Mutating a helical minibinder against a CheW-like protein from Marinitoga

The binder covers a mixed surface on this Marinitoga CheW-like domain-containing protein: an N-terminal helix bearing hydrophobic side chains and lysines, beside strands that offer nonpolar patches, acidic residues and exposed backbone. All structures and binding changes here are computed, not measured.

Target: MKKNPFKELKKVILLKEKIEYYVVFKADEITYALKTDNIKEFIPASEKKDLPNTPEFIVGVVTQNNQPITLIDLNRLLSEKFQEYNKDNIIINFEFEKKNYGFFTNKIIDVIPVEQMALNDVGDEMQEFYFVENTFSLENEIVLIINVEKILKNK

Starting binder, 91 residues: GLTEEGKELLEETEEALEEADETFGFEEDMLEFFKEMAEQLLEYLVENDAENKKKILKIFLLRVQSFVIKKKENPEIRLEDFKEFFEEFLQ

Predicted structure:
């Protein structure tokens, strides 16, 4: 008898103080992660509408179930080139202060647990990484964990 | 069996799975497969508090969506591979 497929997940619940779940995704060549607690759902990209008078990292709005979702270009926040937004993208939808936002991605890699001990700190002197709260390594890639509050609060 | 709380959480999860089906377009039998897994998961979690159940159900739903997206890109992936995905997950 193959054991209950949820048995190992219960073990992770028992260790929850030391383990957090992340969605790991790519924006072009850069790999990010966001806590599942921050995430509402994944949404296929749809035609966006431009917003006037926004910072460059706000690339427009899409509508889902009559709710606007403001699109954020994470790579632009690191002063990298603009990420292309296209219909094959997936939007990682999250809510902040009762408004809907989304990071768009060309590839969702996985939904994984990461132990707190595996997290590396980011030095305060790296101003372009101000919205990255920690990093960790996955298959020899550096993954940047996003702090959405740092992106959106007191803009 | 599920408690009344568990039945309510299952109904909410099944509705979320139906919405994901409308959004991403599940293949034949996928919706029922994921609904059955959601019920099994809730039965396994019966002694957990509501907050933990909701957290695990959100993770489950995100993994369902991730799996469906991956399967569209790689049709050779089997629906039963979703179960193995959970086991490797906790390695």
């Amino acid at each position: 008898m193959k054991k209950n497929p949820f048995k190992e997940l219960k073990k992770v619940i028992l260790l929850k103080e030391k383990i957090e779940y992340y969605v790991v995704f790519k924006a072009d060549e850069i790999t990010y992660a966001l806590k599942t607690d921050n995430i509402k759902e994944f949404i296929p990209a749809s035609e966006k509408k431009d917003l006037p008078n926004t910072p460059e990292f706000i690339v427009g709005v899409v509508t889902q179930n009559n709710q606007p979702i403001t699109l954020i270009d994470l790579n632009r926040l690191l002063s990298e080139k603009f990420q292309e937004y296209n219909k094959d993208n997936i939007i990682i939808n999250f809510e902040f202060e009762k408004k809907n936002y989304g990071f768009f991605t060309n590839k969702i890699i996985d939904v994984i647990p990461v132990e707190q001990m595996a997290l590396n700190d980011v030095g305060d002197e790296m101003q372009e990484f101000y919205f990255v709260e920690n990093t960790f390594s996955l298959e020899n890639e550096i993954v940047l964990i996003i702090n959405v509050e740092k992106i959106l609060k007191n803009k | 069996g599920l408690t009344e709380e568990g039945k309510e959480l299952l109904e909410e999860t099944e509705e979320a799975l139906e919405e994901a089906d409308e959004t991403f377009g599940f293949e034949e039998d996928m919706l029922e497969f994921f609904k059955e897994m959601a019920e099994q998961l809730l039965e396994y979690l019966v002694e957990n508090d509501a907050e933990n159940k909701k957290k695990i159900l959100k993770i489950f739903l995100l993994r369902v969506q991730s799996f469906v997206i991956k399967k569209k890109e790689n049709p050779e992936i089997r629906l039963e591979d979703f179960k193995e995905f959970f086991e490797e997950f906790l390695q």

Each round is compared with the parent sequence, meaning the best design so far.

Round 1. Upon L62M, the complex is predicted to form less readily. Binder Leu62, on helix 3, sits against target Thr36, Ile39 and Phe42, and methionine loses the Phe42 contact. Branched leucine may fill this spot better than a flexible chain does, and it stays.

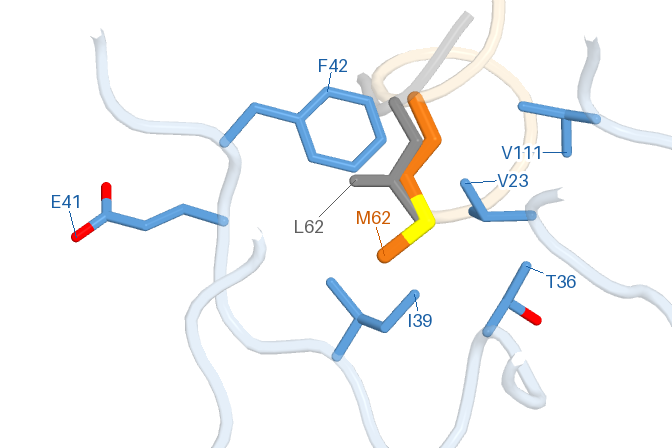
L62M, with the old side chain gray, the new one orange, and target residues including Thr36, Ile39 and Phe42 blue. These views use one predicted model apiece and draw its polar contacts as dashes; only those that persist from model to model count as bonds in the text.

Round 2. For the L90M variant, predicted binding is on par with the parent sequence. On helix 4, the leucine touches target Glu8, Leu9 and Val12, whereas methionine meets Phe6. One largely hydrophobic contact apparently replaces another, and the mutation is not kept.

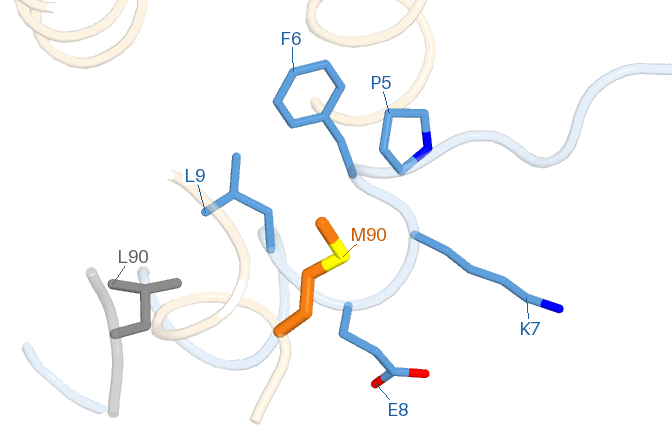
L90M near target Phe6, Glu8 and Leu9, with the old binder overlaid on the new pose.

Round 3. Here F24Y/L90V keeps predicted binding steady. On helix 1, tyrosine replaces phenylalanine's packing against target Phe42 and Ile43 with hydrogen bonds to their backbone, while binder Val90 loses leucine's hold on the target helix. The binder shifts, bringing helix 2 toward target Ile13 and Leu14 and away from Phe6. Gains and losses may cancel, and neither mutation is retained.

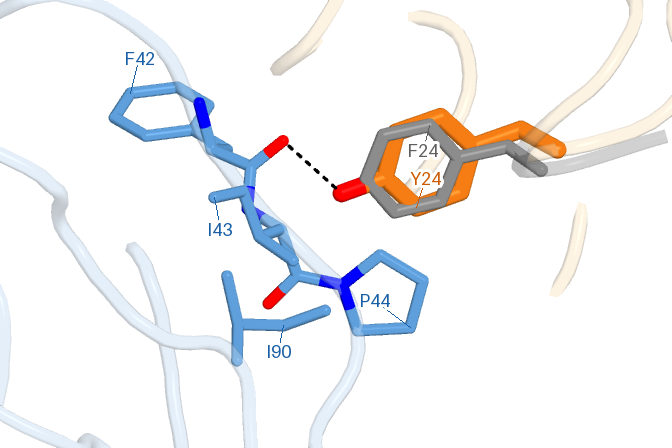
F24Y beside target Phe42, Ile43, Pro44 and Ile90.

Round 4. With Q65R/K70I, the modelled complex seems far more loosely bound. On helix 3, Arg65 gains a salt bridge to target Glu41 but gives up glutamine's hydrogen bond to the Phe42 backbone. Binder Ile70 cannot reproduce lysine's bond to the target's Ile109 backbone. Losing these bonds plausibly hurts, though either mutation could dominate. Both are dropped.

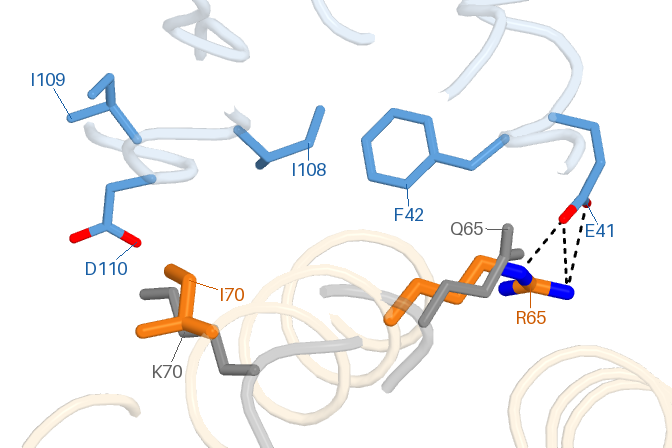
Q65R/K70I with target Glu41, Phe42, Ile108 and Ile109.

Round 5. In the Y44F/E87R variant, the computed interaction is preserved. Binder Tyr44, on helix 2, hydrogen-bonds to the backbone of target Lys7. Phenylalanine loses that bond but lies against Phe6 and Leu9, suggesting the hydroxyl is dispensable. Binder position 87 only grazes target Pro5 either way. The parent sequence stands.

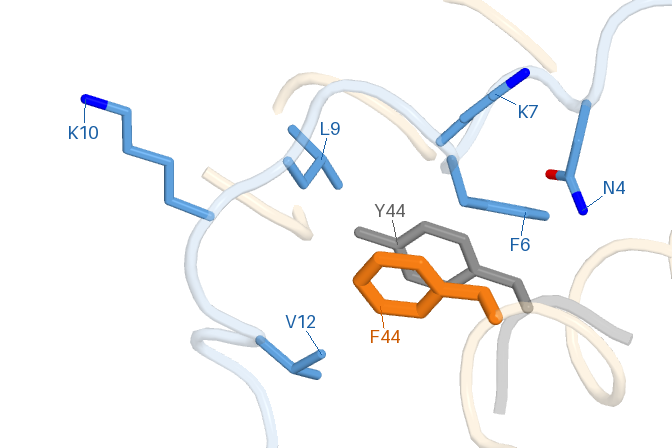
Y44F among target Phe6, Lys7, Leu9 and Lys10.

Round 6. Upon L41F, the complex is expected to form just as readily. This helix 2 position exchanges target Phe6 for Leu14, so the larger ring seems to relocate a hydrophobic contact without net benefit. Leucine stays.

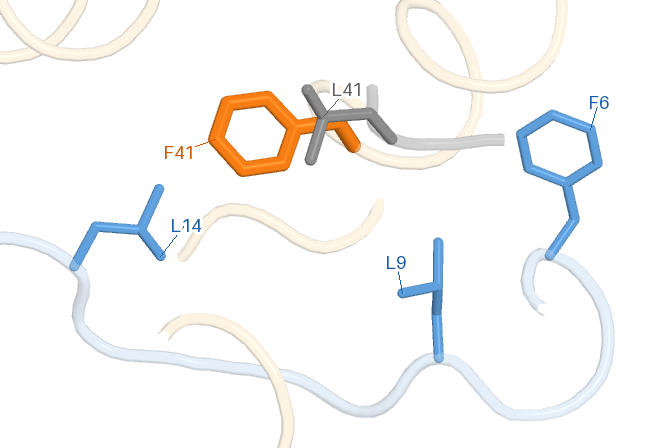
L41F with target Phe6, Leu9 and Leu14.

Round 7. The Q40M variant has far weaker predicted binding than the parent sequence. Binder Gln40, on helix 2, only brushes target Phe6, and the variant cannot be placed reliably on the target. The contacts do not explain so large a loss. Glutamine stays.

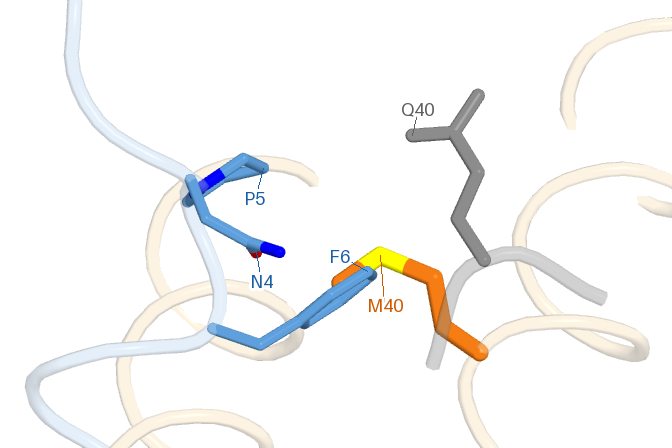
Q40M overlaid on the earlier pose, near target Asn4, Pro5 and Phe6.

Round 8. Here I59M/Q65L lowers predicted binding. On helix 3, Met59 keeps isoleucine's contact with target Tyr21 but loses Thr36. Binder Leu65 still touches target Phe42, yet has no side-chain amide to bond with its backbone. Either loss could be responsible, and the pair is discarded.

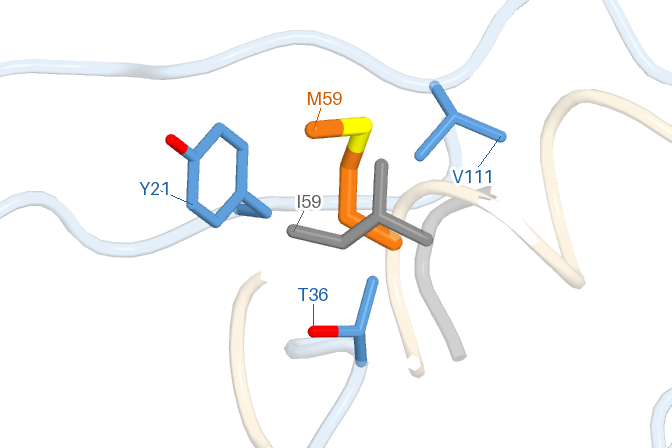
I59M beside target Tyr21, Thr36 and Val111.

Round 9. With M37A/I59H, the predicted complex seems much more loosely bound. Alanine on helix 2 hardly reaches target Phe6, which methionine rests against, and binder His59 trades target Thr36 for Val111 while keeping Tyr21. Reduced hydrophobic cover or a partly buried polar ring could account for the drop. Neither mutation goes forward.

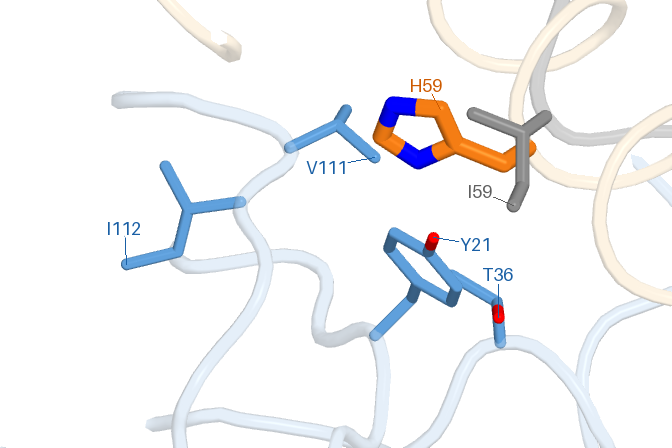
I59H with target Tyr21, Thr36 and Val111.

Round 10. In the N52D variant, the modelled interaction is strengthened. Binder Asn52, in the loop before helix 3, hydrogen-bonds to target Lys16, whereas aspartate has no lasting contact. The pose shifts: binder Tyr44 and Leu45 meet target Ile13 and binder Asn48 meets Leu14, while binder Met37 and Leu41 leave Phe6. Round 3 shows a similar shift without a gain, so these contacts are an incomplete explanation. A negative charge may suit this lysine-rich part of the target. N52D joins the parent sequence.

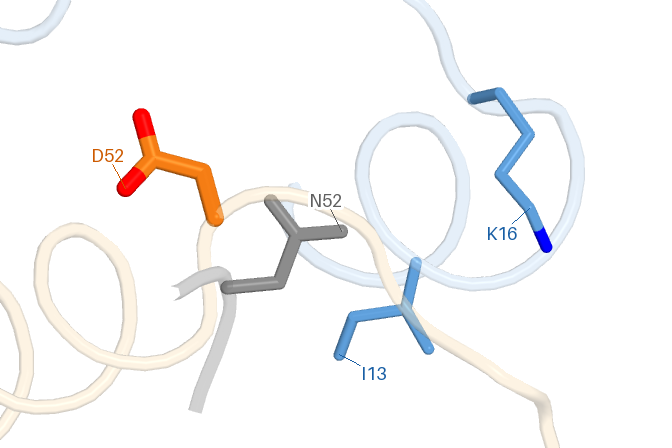
N52D near target Ile13 and Lys16.

Round 11. Upon L62Q/E88G, the complex is predicted to form far less readily. Binder Gln62 bonds to the backbone of target Thr36 but loses Ile39, and nearby binder Gln65 loses its bond to Phe42. On helix 4, glycine removes a hydrogen bond to target Asn4. A polar group in a nonpolar patch and a helix loosened by glycine are both plausible causes. The pair is dropped.

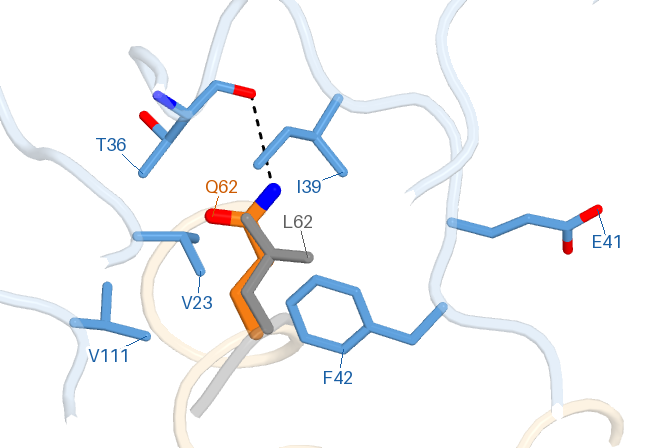
L62Q among target Thr36, Ile39 and Phe42.

Round 12. For N48F/L62Y, computed binding is far weaker than that of the parent sequence. Binder Asn48, at the end of helix 2, normally touches target Leu14 and bonds through its backbone to Lys16, while binder Leu62 nestles against Thr36, Ile39 and Phe42. Either new ring might be too bulky, but without a dependable pose that is only a guess. Neither is kept.

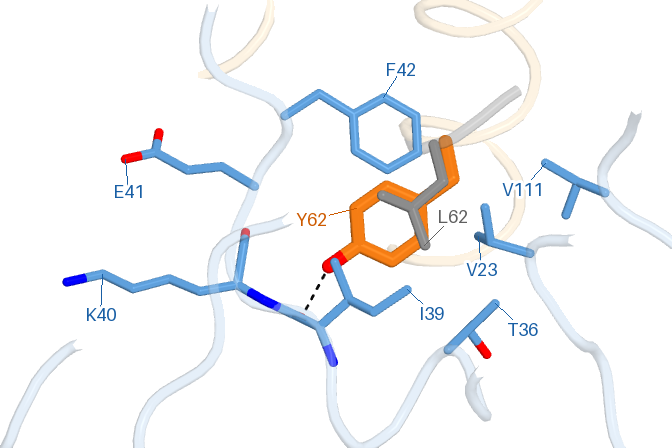
L62Y with target Val23, Thr36, Ile39 and Phe42.

Round 13. Here V64I leaves predicted binding steady. Neither side chain at this helix 3 position makes sustained contact with the target, so the extra carbon probably has little to offer. Valine stays.

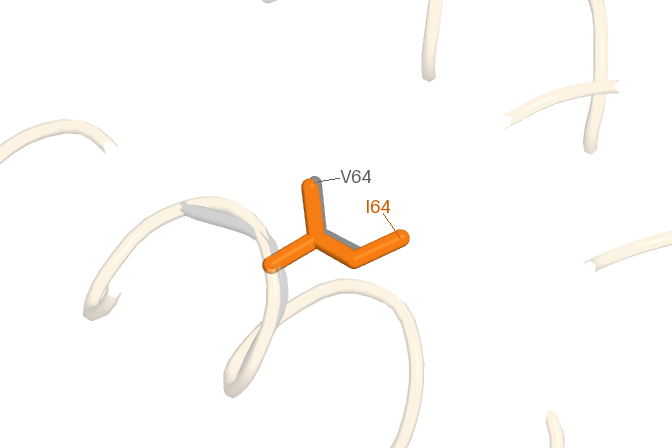
V64I, with no target residue close enough to draw.

Round 14. With R63A, the modelled complex seems just as tightly bound. Binder Arg63, on helix 3, hydrogen-bonds to the backbone of target Pro5 and Val111, while alanine merely touches Pro5. Those bonds may barely repay the cost of stripping water from arginine, or new contacts, such as binder Phe60 with target Phe6, may compensate. The parent sequence is unchanged.

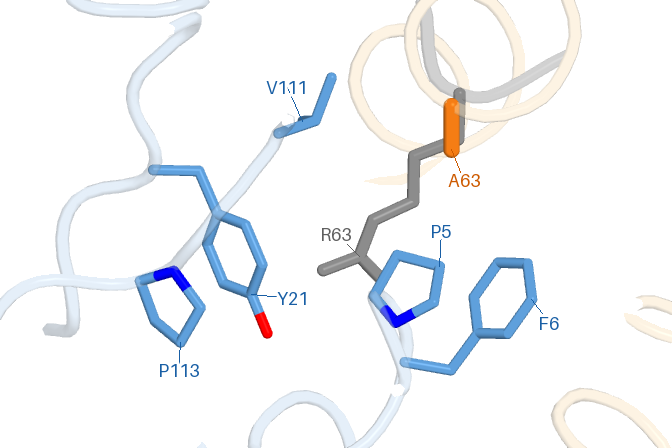
R63A near target Pro5, Phe6 and Val111.

Round 15. In the S66I variant, the predicted interaction is preserved. Serine on helix 3 only skims target Phe42 and Ile108, whereas isoleucine presses against both and Asp110. The pose also shifts, giving binder Glu36 a salt bridge to target Lys2 but pulling binder Asn48 off Leu14 and Lys16. The trade appears even, and serine stays.

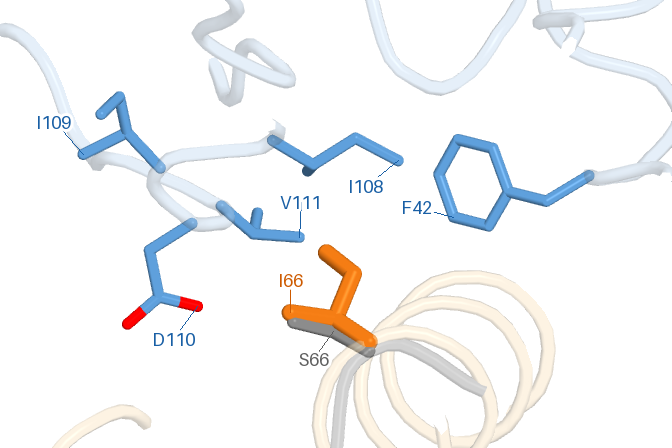
S66I beside target Phe42, Ile108 and Asp110.

Round 16. Upon T23S/R63L, the complex is predicted to form more readily. Binder Ser23, on helix 1, touches target Pro44 as threonine does. Binder Leu63 gives up arginine's hydrogen bonds and settles against target Phe6 and Val111, while binder Phe24, Ile59 and Phe60 gain target Ile90, Leu9 and Phe6, respectively. A more continuous hydrophobic face is a reasonable explanation, although neither mutation is tested alone. Both are kept.

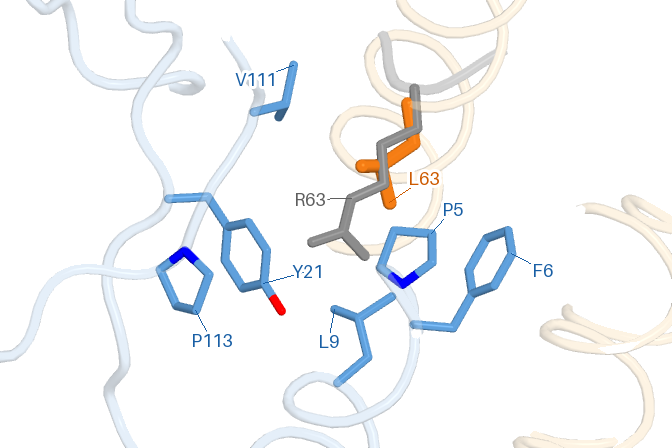
R63L among target Pro5, Phe6, Leu9 and Val111.

The best design overall is T23S/N52D/R63L, predicted to bind far better than the starting binder.

Final binder: GLTEEGKELLEETEEALEEADESFGFEEDMLEFFKEMAEQLLEYLVENDAEDKKKILKIFLLLVQSFVIKKKENPEIRLEDFKEFFEEFLQ

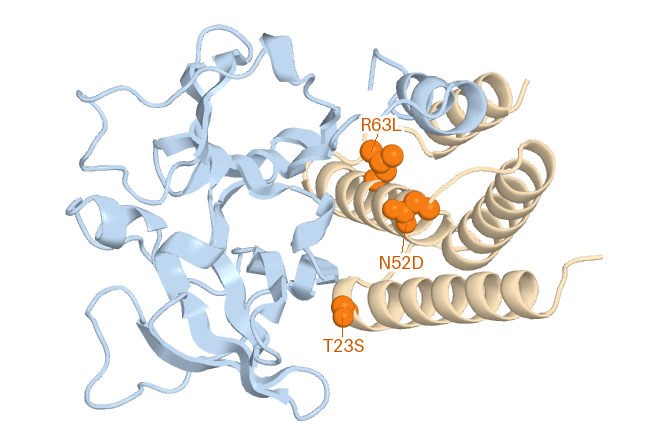
The whole final complex, with the target pale blue, the binder pale orange and the T23S/N52D/R63L side chains as orange spheres.

For this target, the predictions favor a hydrophobic helix 3 edged with polar anchors. Branched aliphatic side chains suit its middle: binder Ile59 on target Leu9 and Tyr21, Leu62 on Thr36, Ile39 and Phe42, and probably Leu63 on Phe6 and Val111. Around them, binder Lys58, Gln65 and Lys70 hydrogen-bond to target backbone, and binder Lys55 pairs with target Glu20 and Asp37. Aromatics cover the flanks, with binder Phe24 over target Phe42 and Pro44, and the helix 4 phenylalanines around target Phe6. Aspartate is favored over asparagine at binder position 52, even without direct contact.

The predictions argue against methionine at binder positions 40 and 62. Less certainly, since the mutations come in pairs, they disfavor polar or aromatic replacements at 59 and 62, and sacrificing the hydrogen bonds that 65 and 70 make to the target's backbone.